# Reading a nanobody interface with TusB, mutation by mutation

The target is TusB from Pseudomonadota, a small component of a bacterial sulfur relay for tRNA modification. The binder is a 123-residue nanobody.

Target sequence: MILHTVNKSPSTSNTLQECLYSASSGDSVLFIEDGVYGATSAFKERLRDDLSYFVLQNDAAARGLSACLLTGQCQPVDYSGFVELTEQADSVCSWF

Starting nanobody: EVQLLESGGGEVQPGGSLRLSCAASGFTVSDGMYSWYRQAPGKQREWVSTIYRGGGTMYAESVKGRFTISRDNAKNTLYLQMSSLRAEDTAVYYCARLRGSYGSPYGDGGVVWGQGTLVTVKP

The predicted pose of the binder on its target:
Amino acid sequence: MILHTVNKSPSTSNTLQECLYSASSGDSVLFIEDGVYGATSAFKERLRDDLSYFVLQNDAAARGLSACLLTGQCQPVDYSGFVELTEQADSVCSWF
Amino acid sequence: EVQLLESGGGEVQPGGSLRLSCAASGFTVSDGMYSWYRQAPGKQREWVSTIYRGGGTMYAESVKGRFTISRDNAKNTLYLQMSSLRAEDTAVYYCARLRGSYGSPYGDGGVVWGQGTLVTVKP
Repeated sequence: MILHTVNKSPSTSNTLQECLYSASSGDSVLFIEDGVYGATSAFKERLRDDLSYFVLQNDAAARGLSACLLTGQCQPVDYSGFVELTEQADSVCSWF
Repeated sequence: EVQLLESGGGEVQPGGSLRLSCAASGFTVSDGMYSWYRQAPGKQREWVSTIYRGGGTMYAESVKGRFTISRDNAKNTLYLQMSSLRAEDTAVYYCARLRGSYGSPYGDGGVVWGQGTLVTVKP
């Protein structure tokens, strides 16, 4: 299992689409920085149903997105949750 | 078969308390990251609280100081202790296990959901 981190908004970059094209079934995606826009309902249709999705809560809150998150499909995590995700992954792939 | 079963919901007065339980079967609750979510009528589901494998916890701002998430590994059960309940806490509450915590079977998007338990806070 690979943990993919995405730090750019899908409205301004193809980074999320490139990540989703490359990910294997069962991988995890963590939205960080501007990538947290990918965890909103506006981009729900781009997400694969065979991946697990996470969003860094501090980055979402800093952008005023806490109420807009797709929380039924994407779990908020803090920095401790980020560390646990990286410890459980076989490798981390950063998409920027 | 991997299952989560919520219980403990009911009707309560404002300021009252309830403890929700989430019994896990088919996996060990100690090895994962678990969350409570809630959904009020006509609203989208919202995150309430998370407990991490290492025991750290995180809460939505609307419930900080009033709700406590915990787990009992001997009983393989997750809990949500709710106190100082308000009308806006009325919702169906769901526990969820997220795949990113460890590589168990999961449903759509890697999440295992329970069936939910209704909490009603009445005036």

Numbering runs sequentially along each chain, without an antibody scheme. The site on TusB spans strands (including S52, F54 and Q75 to V77), helices (including S80, G81, E84, L85 and Q88) and loops (including D49, T71, G72 and D78). The nanobody meets it with its framework and its three binding loops, CDR1 to CDR3.

All structures and binding effects here are computed, so read them as predictions rather than measurements. Each trial mutates the current lead, initially the starting nanobody, and is compared with it.

## Trial 1: G107S and V111F

Together, the CDR3 mutations G107S and V111F give a large predicted gain. Neither original residue has a stable target contact, nor does S107, but F111 rests against target F54, and the pose shifts. Pairing two aromatic rings plausibly buries more nonpolar surface, although this trial cannot separate the mutations. Both enter the current lead.

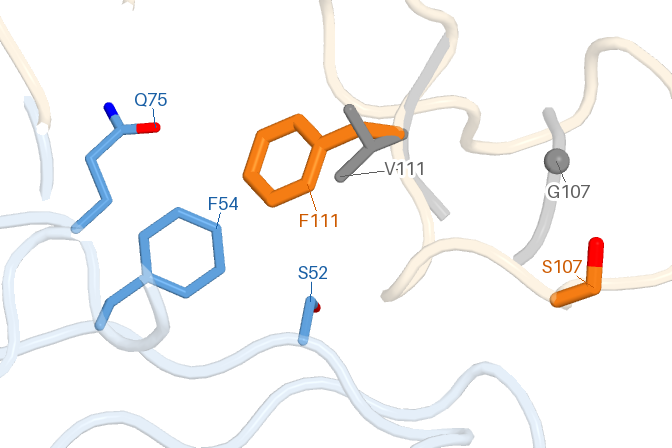
V111F and G107S near target S52, F54 and Q75, with the old binder overlaid on the new pose (old side chains gray, new ones orange, target residues blue). In every panel, a dashed line is a polar contact in that particular model; the description keeps to bonds found in a majority of the models.

## Trial 2: S35L

S35L, in CDR1, is predicted to be very damaging. Serine hydrogen-bonds to target Q75, whereas leucine meets target Y79 in a different pose. The larger, nonpolar side chain cannot make that bond and may not fit the original arrangement.

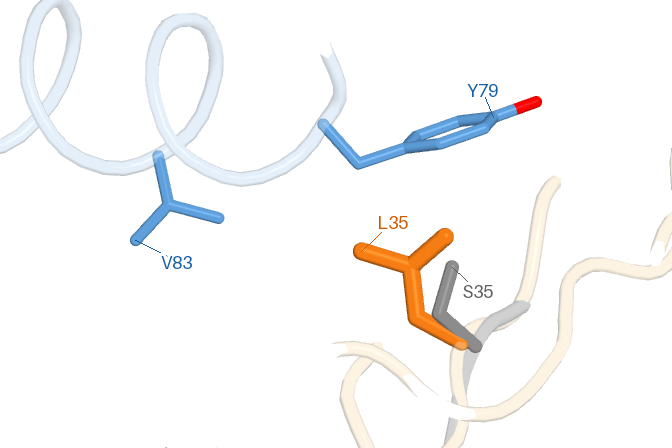
S35L with target Y79 and V83, the old binder overlaid on the new pose.

## Trial 3: L98D

With L98D in CDR3, predicted affinity decreases sharply. Both side chains lie against target F54, but a carboxylate is probably costly to bury beside that ring. The binder's framework also loses hydrogen bonds to target T71, G72 and Q75.

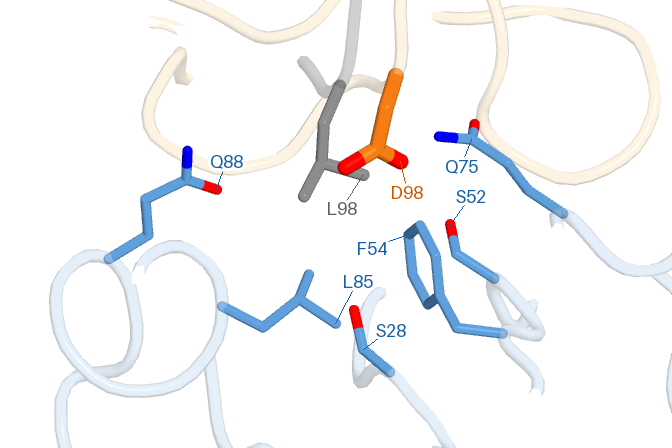
L98D among target S28, S52, F54, Q75, L85 and Q88.

## Trial 4: Y106N

The CDR3 mutation Y106N is predicted to be tolerated, with little change. Tyrosine leans on target G26, while asparagine finds no lasting partner, suggesting that this contact contributes little. The current lead keeps Y106.

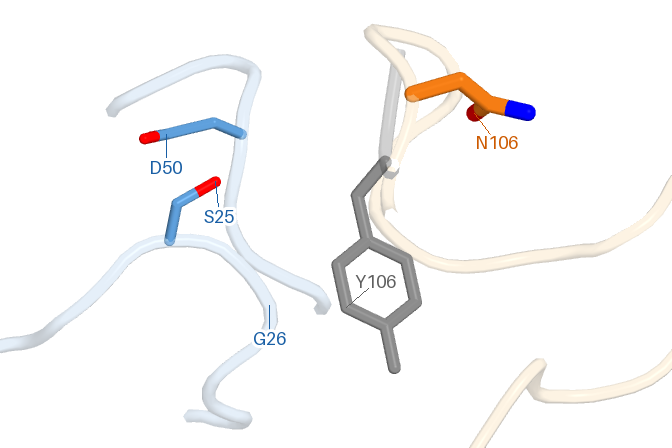
Y106N near target S25, G26 and D50.

## Trial 5: G54S

G54S, in CDR2, is favored by the calculation and joins the current lead. Glycine has no stable contact, and serine only grazes target E84. Elsewhere, binder Y37 and M58 gain contacts with target G72 and D78, respectively, while a backbone hydrogen bond to target T71 disappears. Serine may steady the loop, but the contacts offer no clear explanation.

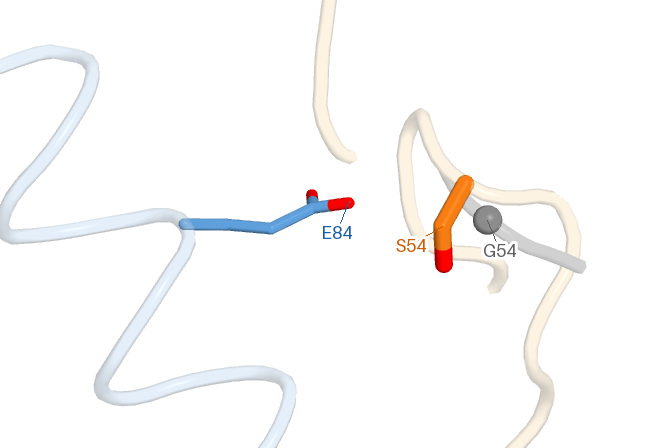
G54S beside target E84.

## Trial 6: F111V

F111V restores the original CDR3 valine and brings a large predicted loss. The contact with target F54 vanishes, presumably because valine is too short. Since binder S107 remains, this isolates the value of phenylalanine at 111, which the current lead retains.

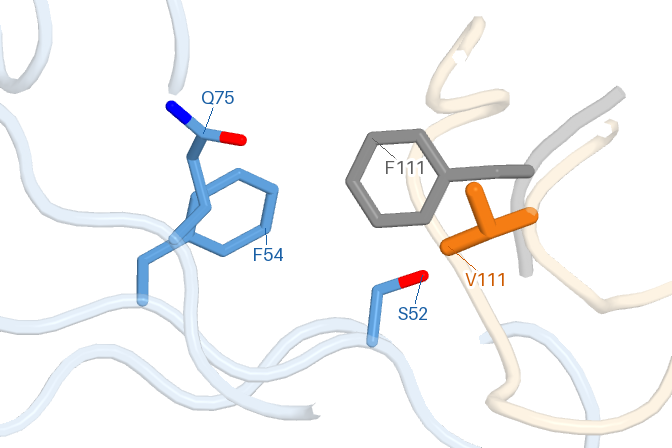
F111V near target S52, F54 and Q75.

## Trial 7: R99Q and G110L

For R99Q and G110L, both in CDR3, the predicted effect is strongly negative. Glutamine brushes target Q88, where arginine has no stable partner. Leucine replaces glycine's light contacts at target L51 and S52 with packing against target M1 and F54. Meanwhile, the framework loses contacts with target T71 and G72. Those losses may outweigh the new packing, but neither mutation can be blamed alone.

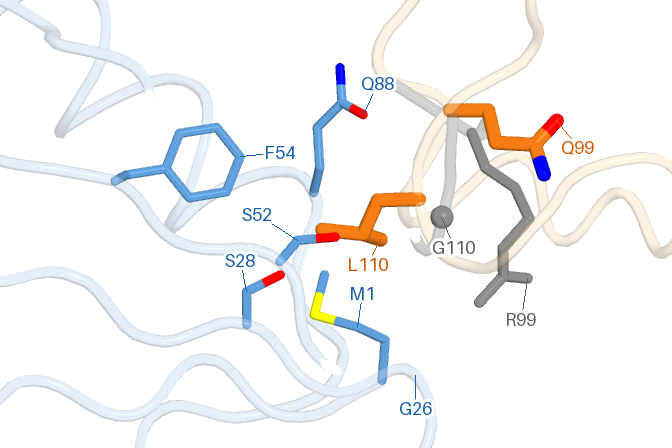
G110L and R99Q with target M1, S52, F54 and Q88, the old binder overlaid on the new pose.

## Trial 8: Y52H

The calculation strongly disfavors Y52H in CDR2. Tyrosine hydrogen-bonds to both the backbone and side chain of target D78, and nestles against target D78, S80, G81 and E84. The histidine variant cannot be placed reliably, so its contacts are unknown. A smaller ring probably cannot span the same patch.

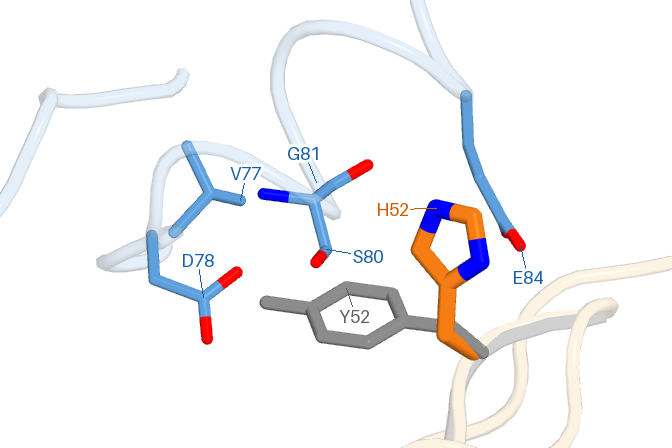
Y52H overlaid on the earlier pose, with target V77, D78, S80, G81 and E84.

## Trial 9: M58E

Predicted affinity decreases steeply with M58E in CDR2. Flexible, uncharged methionine lies across target Q57, P76, V77 and D78. Glutamate keeps only the D78 contact and brings two negative charges together. Repulsion and lost packing likely outweigh the new hydrogen bonds between binder G109 and target S52.

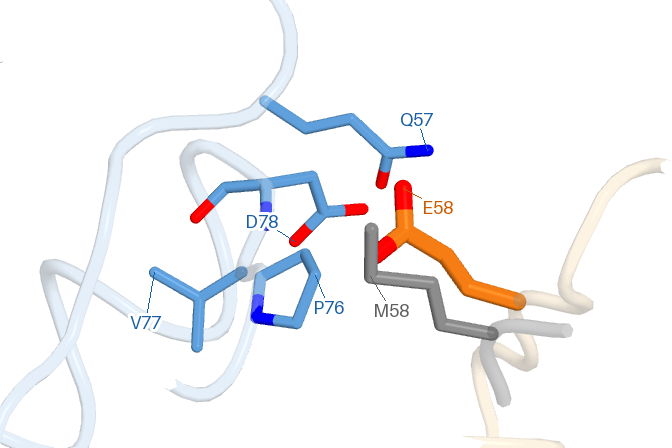
M58E beside target Q57, P76, V77 and D78.

## Trial 10: Y106F

Y106F, in CDR3, leaves predicted affinity about the same. In the current lead, tyrosine only skims target S25, D49 and D50, while phenylalanine settles against target S25. Together with Y106N, this suggests a permissive position. Tyrosine stays.

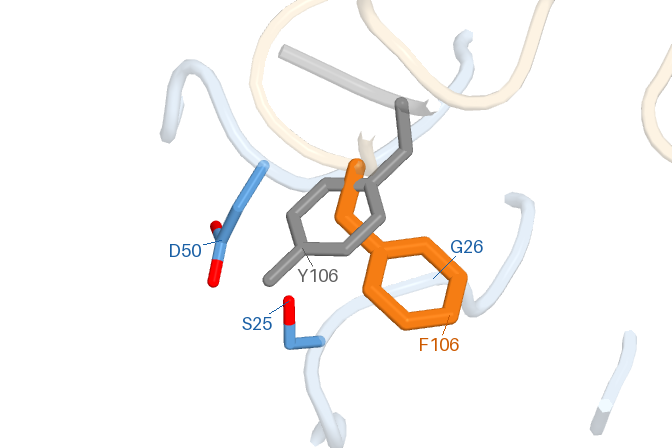
Y106F near target S25, G26 and D50.

## Trial 11: G109E

G109E, in CDR3, produces a large predicted loss. Glycine lightly contacts target D49, L51 and S52, and glutamate makes similarly faint contacts with target S25, G26, D50 and S52. Binder Y37 also loses its packing against target G72. The loop may need glycine's flexibility, or an acid may be unwelcome near target D50.

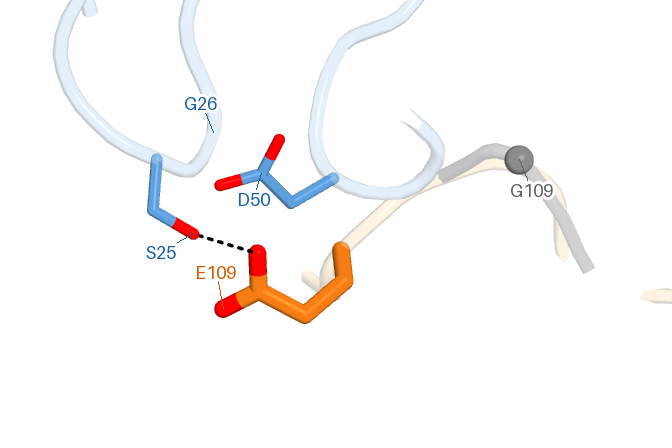
G109E with target S25, G26 and D50, the old binder overlaid on the new pose.

## Trial 12: S35A

S35A, in CDR1, is predicted to be highly damaging. Alanine stays near target Q75 but lacks the hydroxyl that bonds to it. Contacts with target T71 and F54 are also lost, despite gains elsewhere. Both a smaller and a larger nonpolar residue fare poorly here, which points to serine's hydrogen bond as the useful feature.

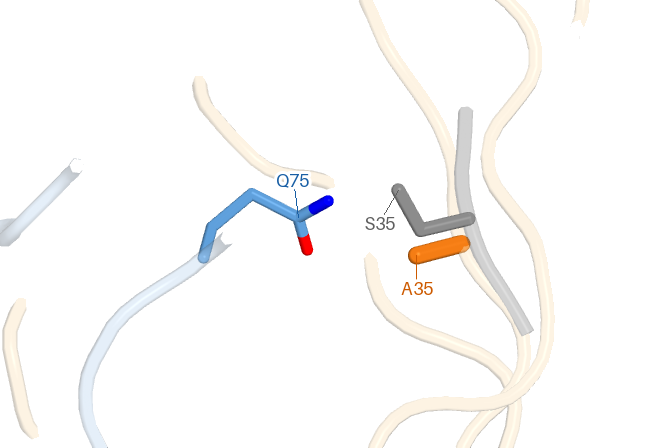
S35A beside target Q75.

## Trial 13: Y52D

For Y52D in CDR2, the predicted effect is strongly negative. No dependable pose emerges for the variant. Aspartate lacks tyrosine's ring and reach, the likely shortfall with histidine being reach too, and it would add negative charge near target D78 and E84.

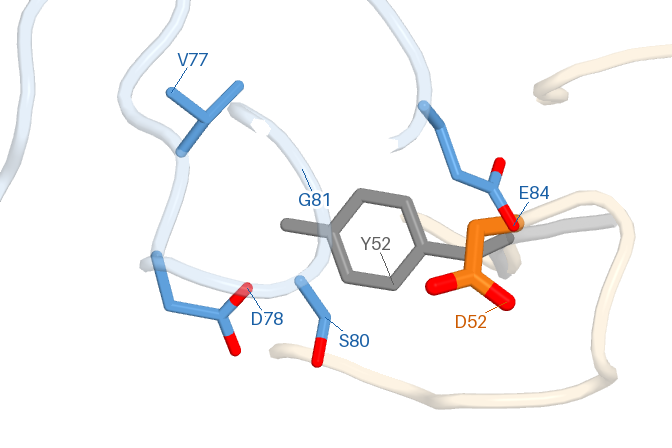
Y52D overlaid on the earlier pose, with target V77, D78, S80, G81 and E84.

## Trial 14: R99Y

R99Y, in CDR3, is heavily disfavored by the calculation. Arginine has no persistent contact, whereas tyrosine reaches target L85 and Q88. However, the pose shifts and binder W47 loses its hold on target T71 and Q75. As in trial 7, new CDR3 contacts appear to come at the framework's expense.

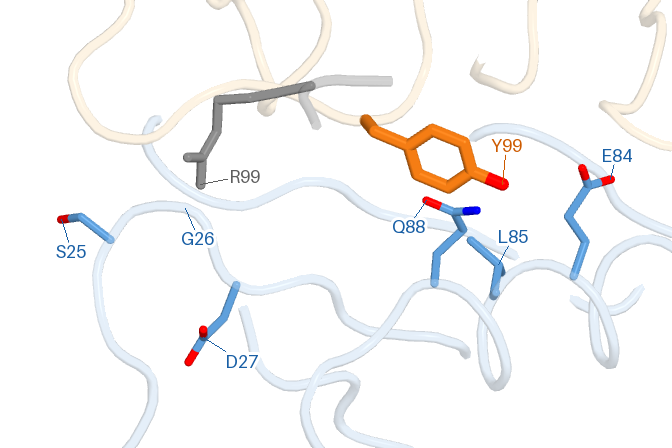
R99Y with target S25, G26, D27, E84, L85 and Q88.

## Trial 15: Y34M

Y34M, in CDR1, is predicted to be advantageous and is carried into the current lead. Neither side chain engages the target steadily. Nearby, the backbone of binder D31 gains a hydrogen bond to target Q88, and binder M33 gains packing against target E84. The benefit may therefore be indirect, through the way CDR1 sits.

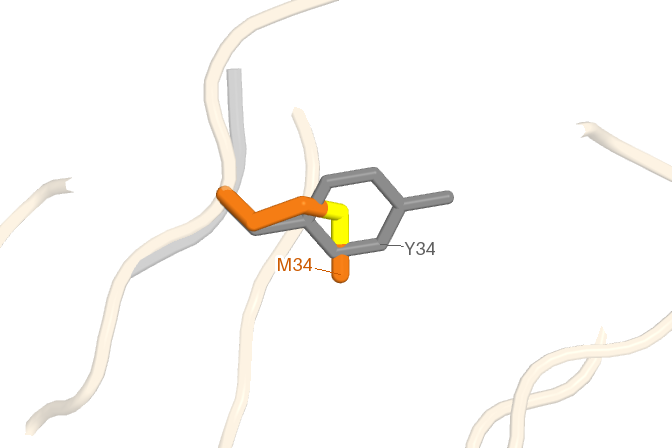
Y34M, with no target residue close enough to draw.

## Trial 16: Y52R and R53Y

Combining Y52R and R53Y in CDR2 greatly decreases predicted affinity. In the current lead, binder Y52 bonds to target D78, and the backbone of binder R53 bonds to target E84. The variant's pose is too uncertain to interpret. Losing Y52 is a plausible cause, given trials 8 and 13, but neither mutation is tested alone.

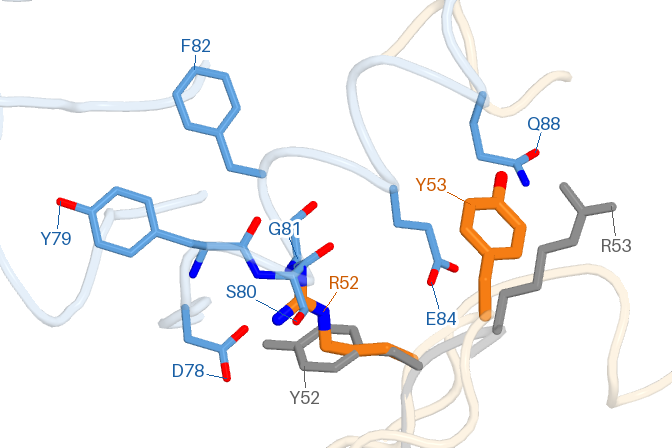
Y52R and R53Y overlaid on the earlier pose, with target D78, S80, G81, E84 and Q88.

## The resulting design

The best design overall carries Y34M, G54S, G107S and V111F. It shows a large predicted gain over the start, and its interface is modeled with confidence.

Final nanobody: EVQLLESGGGEVQPGGSLRLSCAASGFTVSDGMMSWYRQAPGKQREWVSTIYRSGGTMYAESVKGRFTISRDNAKNTLYLQMSSLRAEDTAVYYCARLRGSYGSPYSDGGFVWGQGTLVTVKP

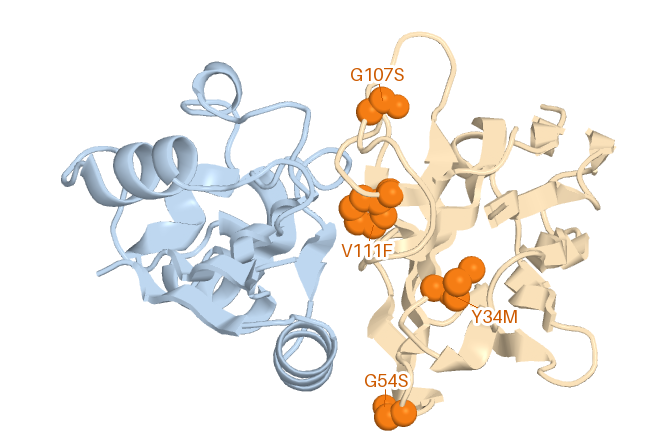
The whole final complex, with the target pale blue, the binder pale orange and side chains that differ from the start as orange spheres.

## What TusB wants from a binder

The predictions favor nonpolar partners for target F54: an aromatic ring at binder position 111 and leucine at 98. Around target Q75 they favor hydroxyl groups, supplied by binder S35, Y37 and T50, of which only S35 is tested. Near target D78, they favor tyrosine at binder position 52, for both packing and hydrogen bonding, and uncharged methionine at 58.

In the final model, binder Y37, R45 and W47 hold the target's T71–G72 loop, and binder G109 makes backbone bonds to target D49 and S52. Binder M34 and S54 are favored, perhaps for loop shape. Position 106 tolerates both replacements tried, and the contribution of S107 is unresolved.

The calculations argue against acidic side chains at binder positions 52, 58, 98 and 109, nonpolar ones at 35, and shorter ones at 52 or 111. They also disfavor added CDR3 contacts that come with a looser framework grip, so judge each mutation across the whole interface.